Editing a minibinder against a bacterial cyclic nucleotide-binding protein

The target was a bacterial cyclic nucleotide-binding domain-containing protein, possibly just one domain of it.

Target sequence: MNRLEMIGRFLSEGRNMMMNLDSECFCKRLKDELTFHFLRHKDIRTLSDFLGCRQVPAGEVLWKQGDACEYLAFIASGRVEVSKSTEFPGKNVIVGIYGAGSIVGELCLLKDQPRAVNVAALEATDLLILSKENFEQLMEQHPDVGARLLKGMLLTVSTRLDKAFERLTAVF

Starting minibinder: MDELQRSIDAMSLDEQQEFAEEIARAFVKQYAGYSPANITRVALMVLRERFDDIDWERIEDLLRYLLQ

A model of the two together, with the target as the first chain:
């Protein structure tokens, strides 16, 4: 066997073990979220092989502006604050606060660039993690599931933008 | 004995050590952002099925460094 095939065997054997550690938590959180709106029940099982559950306490920093961009997070419960750093230490500009059903870090799927923003949990927050590597494998192995996931993500981001426009019109 | 195990057994101990470390790095990259404890546990489990006489402290130290 060549080197890449051998490494792939280890990663494949490990995937089953990784998913068994989180399976009940994952299923409960997926079915209630807008981002997963277009997924069928069987698609959710397929997707679960690529996602991980992670819980973070209030105040925990998920990433800082400038960090390597290697995963995104779906918010299953709780809230995160998104901010951009200024030239003045300790003075960040708040971009938004996002709760259950939303996503952060989705640009990792689109661009090979460092994190553009800071993200921190405002309260105890349950996350579903999708690494860039696992997203690429999902798209390779199950492109129909990947497409439905991307449709849900587009709906989520578009709804966020629509709400921002509503706030602007309310000022007038 | 399967083909994977034959390939590993054909390596010198130094080559096996380097390959096990390469696999550990691949695990950390594959599961970036996932639970560090789960990544560590699973990486060691799959490696211990195939490698015997490598320096396990080096593997554990590498995983700790990568997942800090």
């Amino acid at each position: 066997m060549n080197r890449l095939e051998m490494i792939g065997r280890f990663l494949s054997e490990g995937r089953n073990m990784m998913m068994n550690l989180d399976s009940e938590c994952f299923c409960k959180r997926l079915k209630d979220e807008l981002t997963f709106h277009f997924l069928r029940h069987k698609d959710i099982r397929t997707l679960s092989d690529f996602l991980g559950c992670r819980q973070v306490p209030a105040g925990e920093v998920l990433w800082k502006q400038g960090d390597a961009c290697e995963y995104l997070a779906f918010i299953a419960s709780g809230r995160v604050e998104v901010s951009k750093s200024t030239e003045f230490p300790g003075k960040n500009v708040i971009v938004g606060i996002y709760g259950a059903g939303s996503i952060v870090g989705e640009l990792c799927l689109l661009k090979d660039q460092p994190r553009a923003v800071n993200v921190a949990a405002l309260e105890a927050t349950d996350l579903l993690i999708l690494s860039k590597e696992n997203f690429e494998q999902l798209m390779e192995q199950h492109p129909d599931v990947g497409a439905r996931l991307l449709k849900g993500m587009l709906l989520t981001v578009s709804t966020r933008l629509d709400k921002a426009f509503e706030r602007l019109t309310a000022v007038f | 004995m399967d083909e994977l195990q034959r390939s590993i057994d054909a390596m010198s101990l130094d080559e096996q050590q380097e390959f096990a470390e390469e696999i550990a790095r691949a695990f950390v990259k594959q599961y970036a952002g996932y639970s560090p404890a789960n990544i560590t546990r699973v990486a060691l489990m799959v490696l211990r099925e195939r490698f015997d006489d490598i320096d396990w402290e080096r593997i554990e130290d590498l995983l700790r460094y990568l997942l800090q």

All structures and binding effects here are model predictions, not experimental findings.

Round 1 made the edits I8Y/V46P. Ile8, in the binder's first helix, lay against the target's Phe10, while Val46, in the third, touched the target's Phe10, Glu13 and Met17. Predicted affinity fell sharply, and the starting design remained the current lead. The model found no reliable placement for the variant. Proline lacks the backbone NH that a helix needs, making it the likelier culprit.

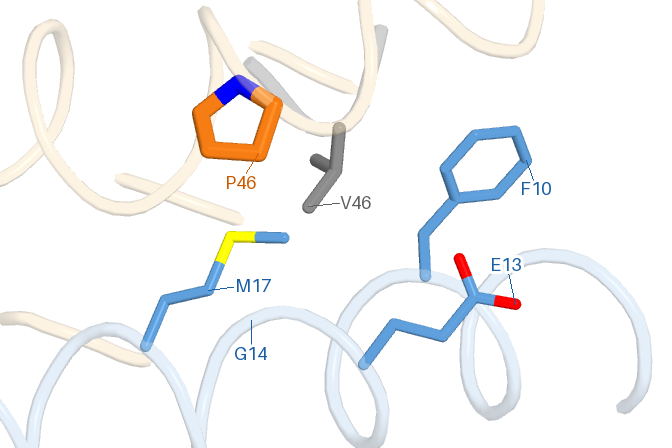
V46P overlaid on the earlier pose near Phe10, Glu13 and Met17, with the old side chain gray, the new one orange and target residues blue. The close-ups each come from a single predicted structure, whose polar contacts are dashed; only those that persist from model to model count as bonds in the text.

Round 2 tried A32P, at a binder loop alanine that only grazed the target's Glu70, Tyr71, Ile129 and Ser131. With A32P, modelled affinity dropped steeply, and no dependable pose emerged. Since the alanine made so little contact, proline probably distorted the loop or crowded the target.

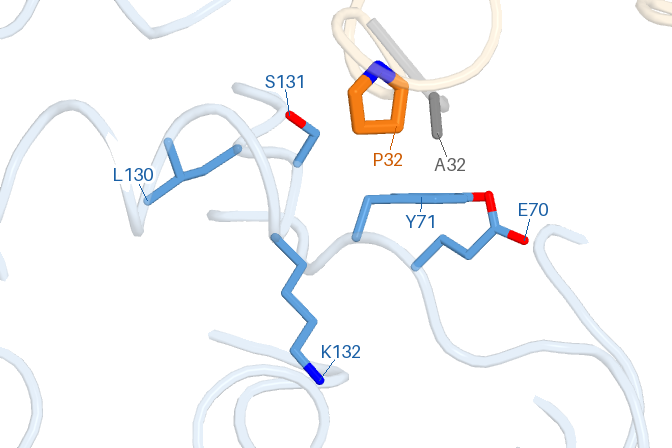
A32P overlaid on the earlier pose, near the target's Glu70, Tyr71 and Ser131.

Round 3, K29Y, replaced a lysine in the binder's second helix that formed a salt bridge with the target's Glu133. From what the model said, this likely had little effect on binding, and the current lead stayed. The tyrosine rested against Glu133 and hydrogen-bonded to it, which suggests a neutral donor could stand in for the charge.

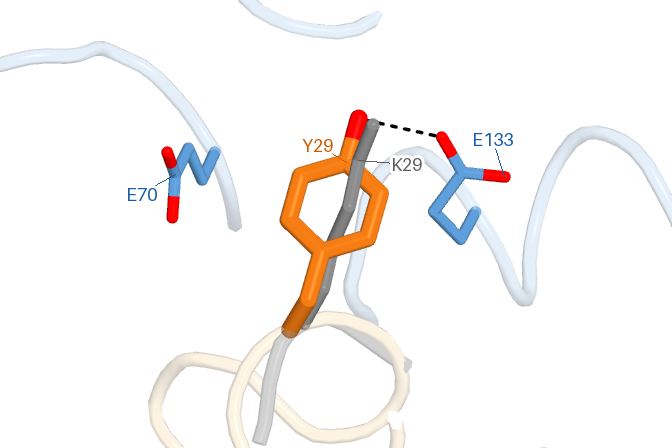
K29Y beside the target's Glu70 and Glu133.

Round 4 combined F19Y/Q30R in the second helix. The binder's Phe19 sat against the target's Arg3, Met6 and Ile7. Its Gln30 touched the target's Leu11 and hydrogen-bonded to Asn134 and, through the backbone, Ser131. The variant was a far weaker predicted hit than the current lead and could not be placed with confidence. A hydroxyl in a greasy patch or a long, charged arginine in a snug polar site could each be responsible.

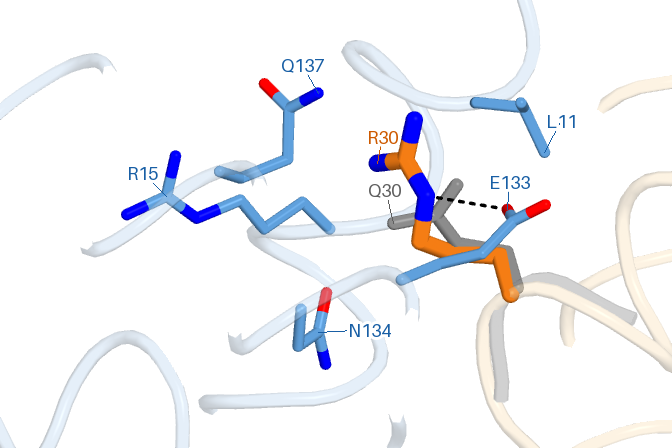
Q30R among the target's Leu11, Arg15, Asn134 and Gln137.

Round 5 tested Y31F/V46A. The binder's Tyr31, in the second helix, contacted the target's Met18 and Asn134, and its Val46 covered Phe10, Glu13 and Met17. Of the current lead and the variant, neither was clearly the better predicted binder, so nothing was kept. Phe31 met the target's Arg15 and Met18, and Ala46 retained only Met17. Apparently neither the hydroxyl nor the valine's bulk was essential, though opposing effects may have cancelled.

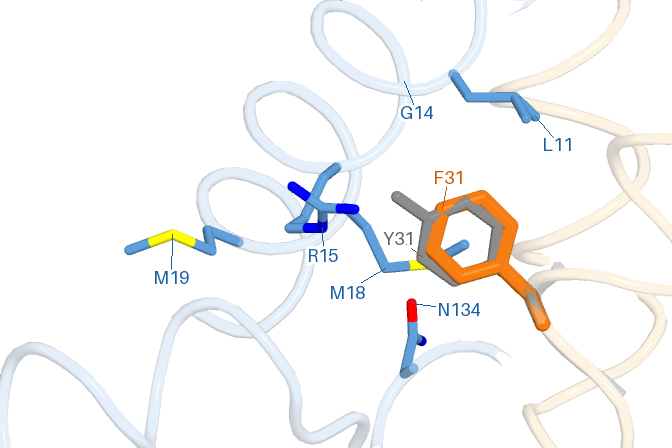
Y31F near the target's Arg15, Met18 and Asn134.

Round 6 brought F19L/F27N to the second helix. The binder's Phe19 touched the target's Arg3, Met6 and Ile7, and its Phe27 covered Phe10, Leu11 and Gly14. Through these edits, computed affinity fell a long way, leaving no trustworthy pose. Removing both rings probably stripped too much hydrophobic surface from the face meeting the target's helix.

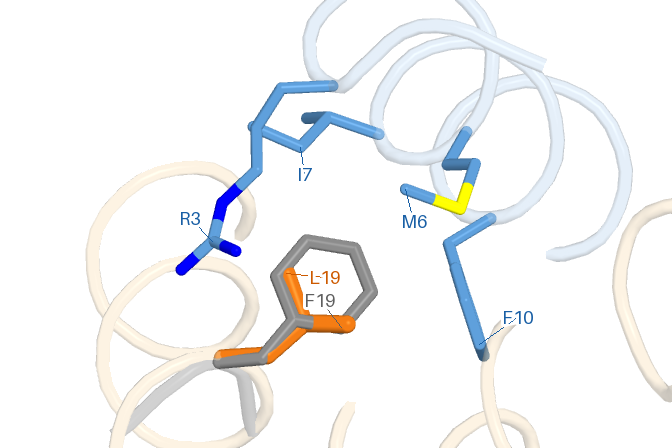
F19L overlaid on the earlier pose, near the target's Arg3, Met6 and Ile7.

Round 7 was I23Y/V42L. The binder's Ile23, in the second helix, leaned on the target's Phe10, and its Val42, in the third, faced Gly14, Met17 and Met18. With this pair, predicted affinity plunged, and the binding mode became uncertain. Both replacements were larger, so either may have overfilled the space between the helices.

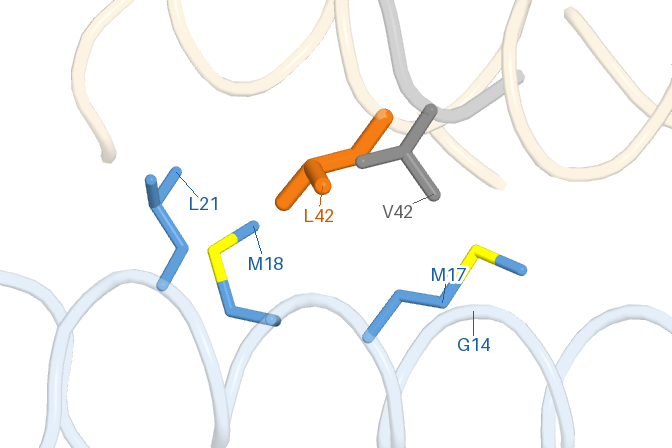
V42L facing the target's Gly14, Met17 and Met18.

Round 8 introduced Y34N/R41L. Tyr34, in a binder loop, nestled among the target's Met18, Leu51, Gly52, Ile129 and Ser131, hydrogen-bonding to Asn134 and the backbone of Phe50 and Ile129. The binder's Arg41, in the third helix, only brushed the target's Leu21. According to the model, the pair likely diminished binding greatly, and no convincing complex formed. A small polar asparagine may have left the pocket unfilled, although R41L could also have contributed.

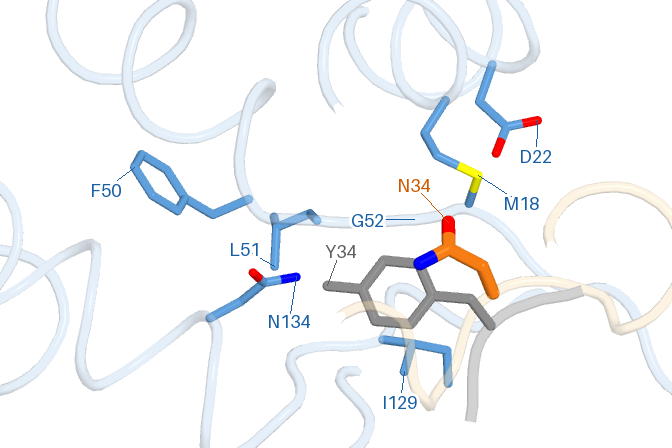
Y34N overlaid on the earlier pose, near the target's Met18, Leu51 and Ile129.

Round 9 paired I8Y/Y34L, changing the binder's Ile8, on the target's Phe10, and the pocket-filling Tyr34. The variant was a comparable predicted hit to the current lead and was not adopted. Tyr8 only skimmed the target's Met6. Leu34 lost the tyrosine's hydrogen bonds but still touched Met18, Gly52 and Ile129, so suitably shaped hydrophobic filling may have been enough. The tolerance of I8Y also pointed to proline as the trouble in round 1.

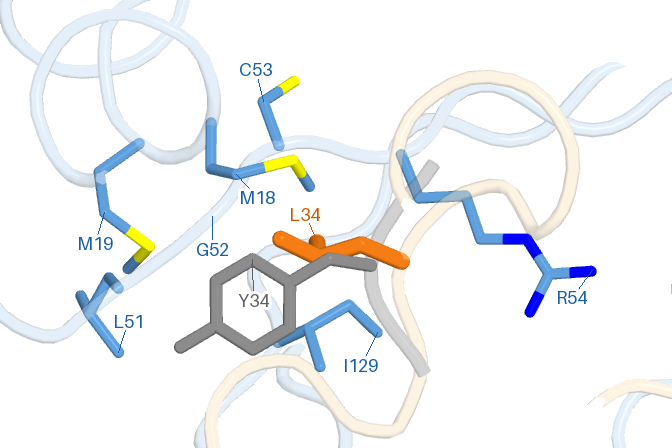
Y34L among the target's Met18, Gly52 and Ile129.

Round 10 placed A26P/F27P in the second helix. The binder's Ala26 lightly touched the target's Ile7 and Leu11, and its Phe27 covered Phe10, Leu11 and Gly14. Of the two designs, the current lead was by far the better predicted binder. The variant had no reliable pose, probably because consecutive prolines broke the helix while also removing the ring.

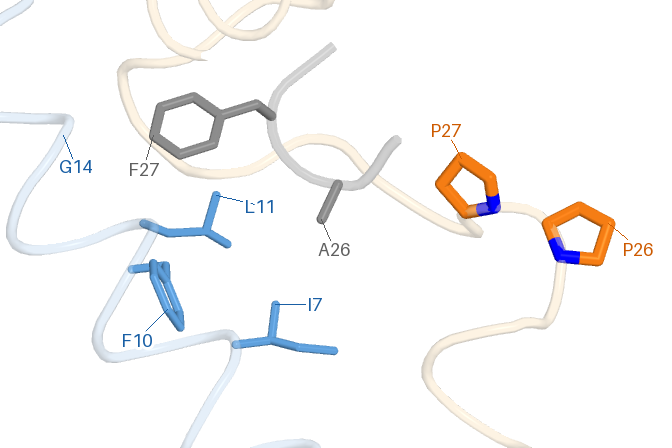
A26P/F27P overlaid on the earlier pose, near the target's Ile7, Phe10 and Leu11.

Round 11 tried A26P alone, at the same binder alanine beside the target's Ile7 and Leu11. Modelled affinity again fell sharply, without a dependable placement. This proline was enough even with the binder's Phe27 intact, consistent with damage to the helix itself.

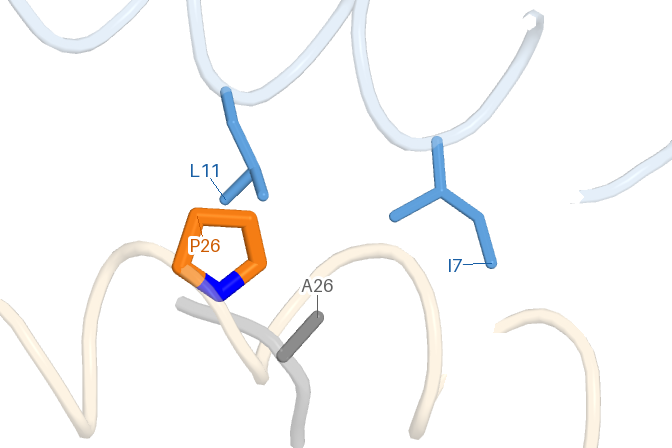
A26P overlaid on the earlier pose, beside the target's Ile7 and Leu11.

Round 12, E49K, reversed a charge in the binder's third helix that sat close to the target's similarly negative Glu13. With E49K, predicted affinity stayed about where it was, and the edit was left behind. Lys49 formed a salt bridge with Glu13, but the binder's Arg50 lost its own bridge to that residue. The edit seems merely to have traded partners.

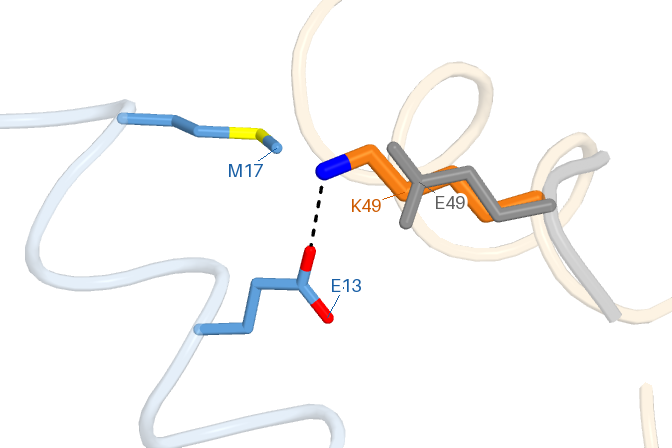
E49K near the target's Glu13 and Met17.

Round 13, F27A, removed the binder's ring from the target's Phe10, Leu11 and Gly14. By the model's account, this likely diminished binding. Ala27 only just reached Leu11. The binder's Tyr31 gained contacts with the target's Leu11, Gly14 and Arg15, while its Tyr34 lost hydrogen bonds to the target's backbone. The ring therefore appeared both to bury hydrophobic surface and to keep its neighbors seated.

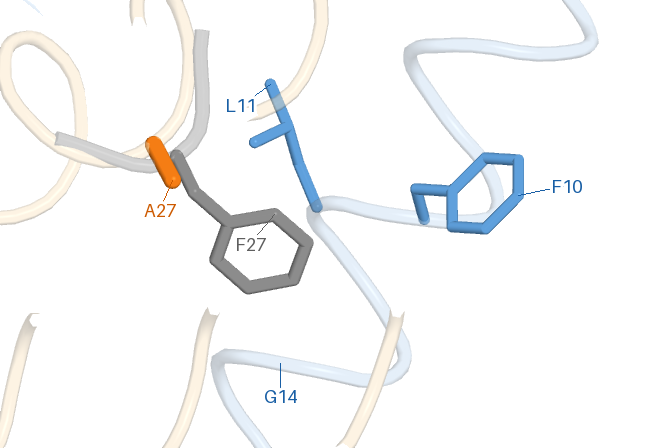
F27A facing the target's Phe10, Leu11 and Gly14.

Round 14 combined A26F/R41I. Both binder residues had made only glancing contact, Ala26 with the target's Ile7 and Leu11, and Arg41 with Leu21. The variant was a much weaker predicted hit than the current lead, with no credible pose. Position 26 may have lacked room for a ring, but the loss of the arginine could not be ruled out as the cause.

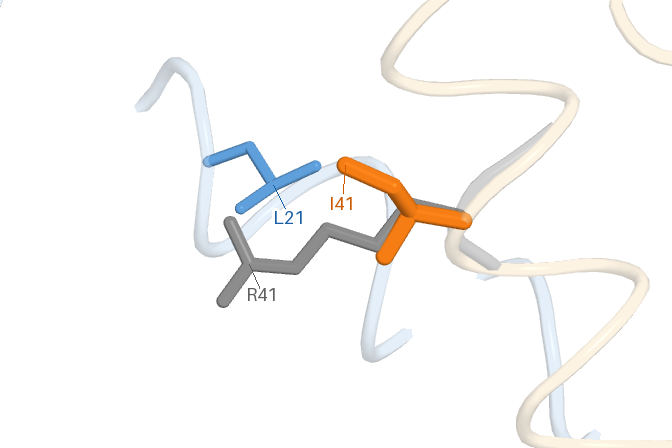
R41I overlaid on the earlier pose, beside the target's Leu21.

Round 15 made L4V/G33Y. Leu4, in the binder's first helix, touched the target's Met6, Arg9 and Phe10, and the backbone of the binder's loop residue Gly33 hydrogen-bonded to Arg54. Between the two designs, the current lead was the better predicted binder. Val4 reached the target's Met1 but lost Phe10, and Tyr33 lay against Tyr71 and Ile129 without the Arg54 bond. The binder's Asp2 also lost its salt bridge to Arg9, and its Gln30 the bond to Ser131. The added packing apparently did not repay these losses.

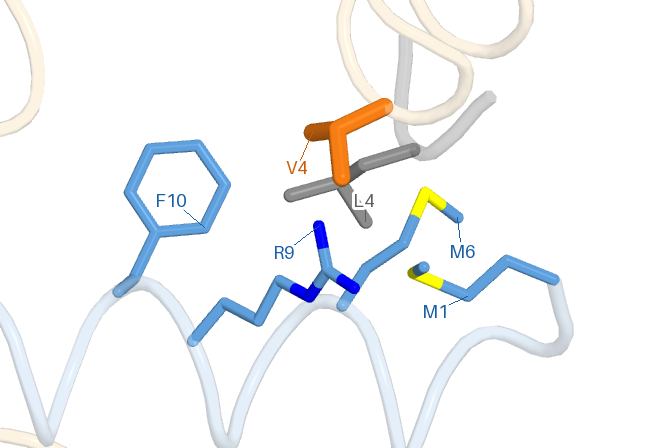
L4V near the target's Met1, Met6, Arg9 and Phe10.

Round 16 tested V42A/V46N in the third helix. The binder's Val42 faced the target's Gly14, Met17 and Met18, and its Val46 touched Phe10, Glu13 and Met17. Through these edits, predicted affinity rose, and the variant became the current lead. Ala42 kept both methionines, while Asn46 touched Met17 and hydrogen-bonded to the backbone of Phe10. The binder's Phe27 and Ile39 also gained contact with Met18. A smaller residue at 42 may have let the helices settle closer, or the polar group at 46 may have helped, but neither edit was tested alone.

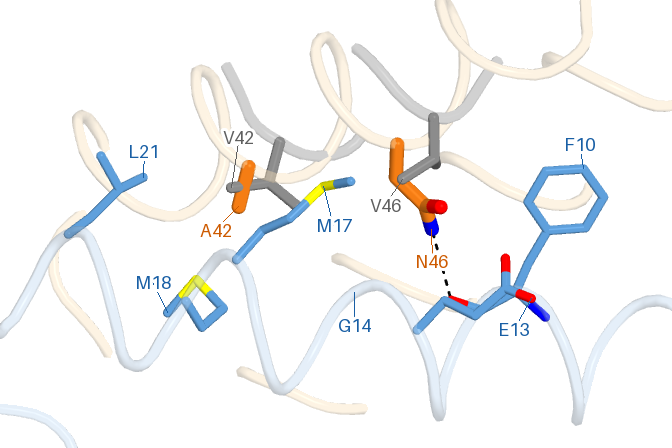
V42A/V46N along the target's Phe10, Glu13, Met17 and Met18.

Round 17 added M11D to that design, at a binder loop methionine that only grazed the target's Arg3 and Met6. With M11D, computed affinity rose, and this became the current lead. Asp11 made no lasting contact with the target, although the binder's Tyr31 gained hydrogen bonds to the backbone of the target's Leu11 and Arg15. The edited residue's contacts did not explain the gain, so the effect may have been indirect.

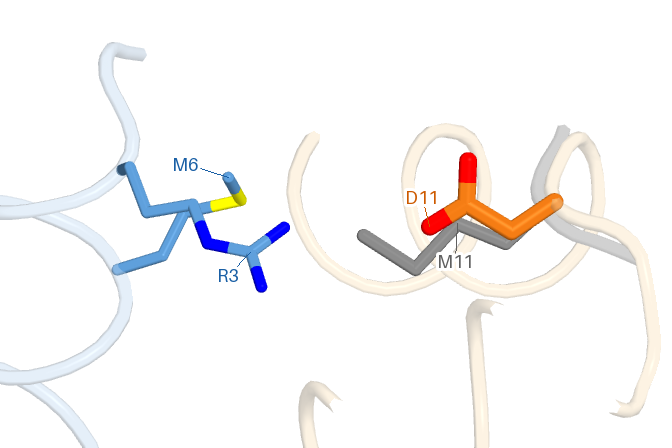
M11D near the target's Arg3 and Met6.

Round 18, E22Q, neutralized a glutamate in the binder's second helix that formed a salt bridge with the target's Arg3 and touched Ile7. The model indicated that this likely weakened binding severely, and the current lead stayed. Gln22 kept the Ile7 contact but lost the bridge. Because the two side chains are so similar in shape, the charge was probably what mattered.

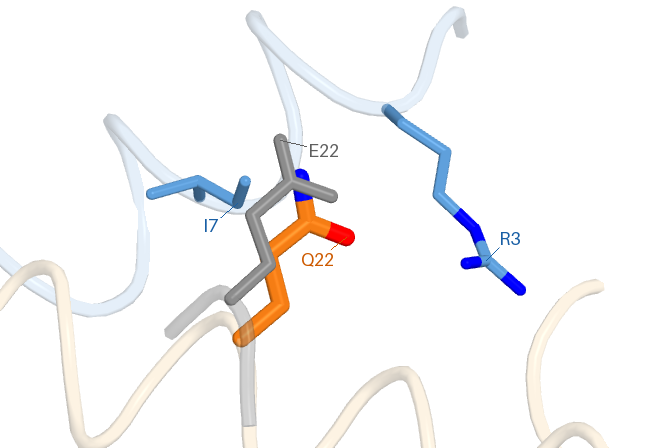
E22Q beside the target's Arg3 and Ile7.

Round 19 tried Y34I/L47I. The binder's Tyr34 filled its pocket, hydrogen-bonding to the target's Asn134 and the backbone of Phe50, Ile129 and Ser131. Its Leu47, in the third helix, hardly reached the target's Phe10. The variant was a far weaker predicted hit than the current lead. Ile47 remained marginal, and Ile34 kept only Met18, Gly52 and Ile129, while the binder's Tyr31 lost Arg15 and Asn134. Leucine had made the same pocket contacts without penalty in round 9, so lost hydrogen bonds were an incomplete explanation. Isoleucine's branching, the second edit or the changed background may have mattered.

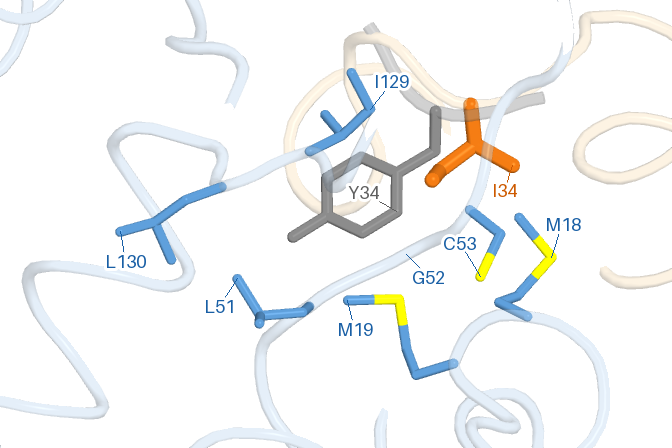
Y34I among the target's Met18, Gly52 and Ile129.

The best design overall came from round 17 and carried M11D/V42A/V46N. It was predicted to bind far better than the start, with a confidently modelled interface.

Final sequence: MDELQRSIDADSLDEQQEFAEEIARAFVKQYAGYSPANITRAALMNLRERFDDIDWERIEDLLRYLLQ

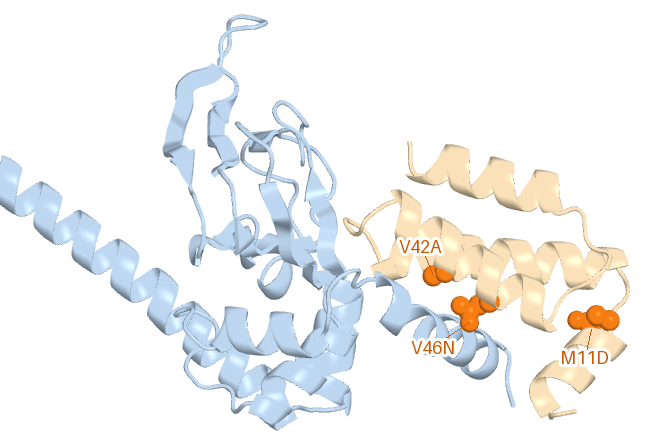
The final complex, with the target pale blue, the binder pale orange and the side chains that differ from the start as orange spheres.

The predictions favored a binder that covered the target's hydrophobic stripe of Met6, Ile7, Phe10, Leu11, Met17 and Met18. The clearest requirements were a large hydrophobic side chain at binder position 27 and a negative charge at 22, facing the target's Arg3. Tyrosine at 34 combined pocket filling with hydrogen bonds, though leucine was tolerated in one pairing. The binder's Leu4, Phe19, Ile23, Gln30 and Gly33 also carried the interface and looked worth keeping, although they were changed only in pairs.

The model also preferred a small alanine at binder position 42 together with a polar asparagine at 46, and aspartate at 11, while positions 29 and 49 had some latitude. It argued against prolines in the interface helices or at 32 and, less certainly, against extra bulk at 23, 26 or 42, where the binder lay close against the target's helix.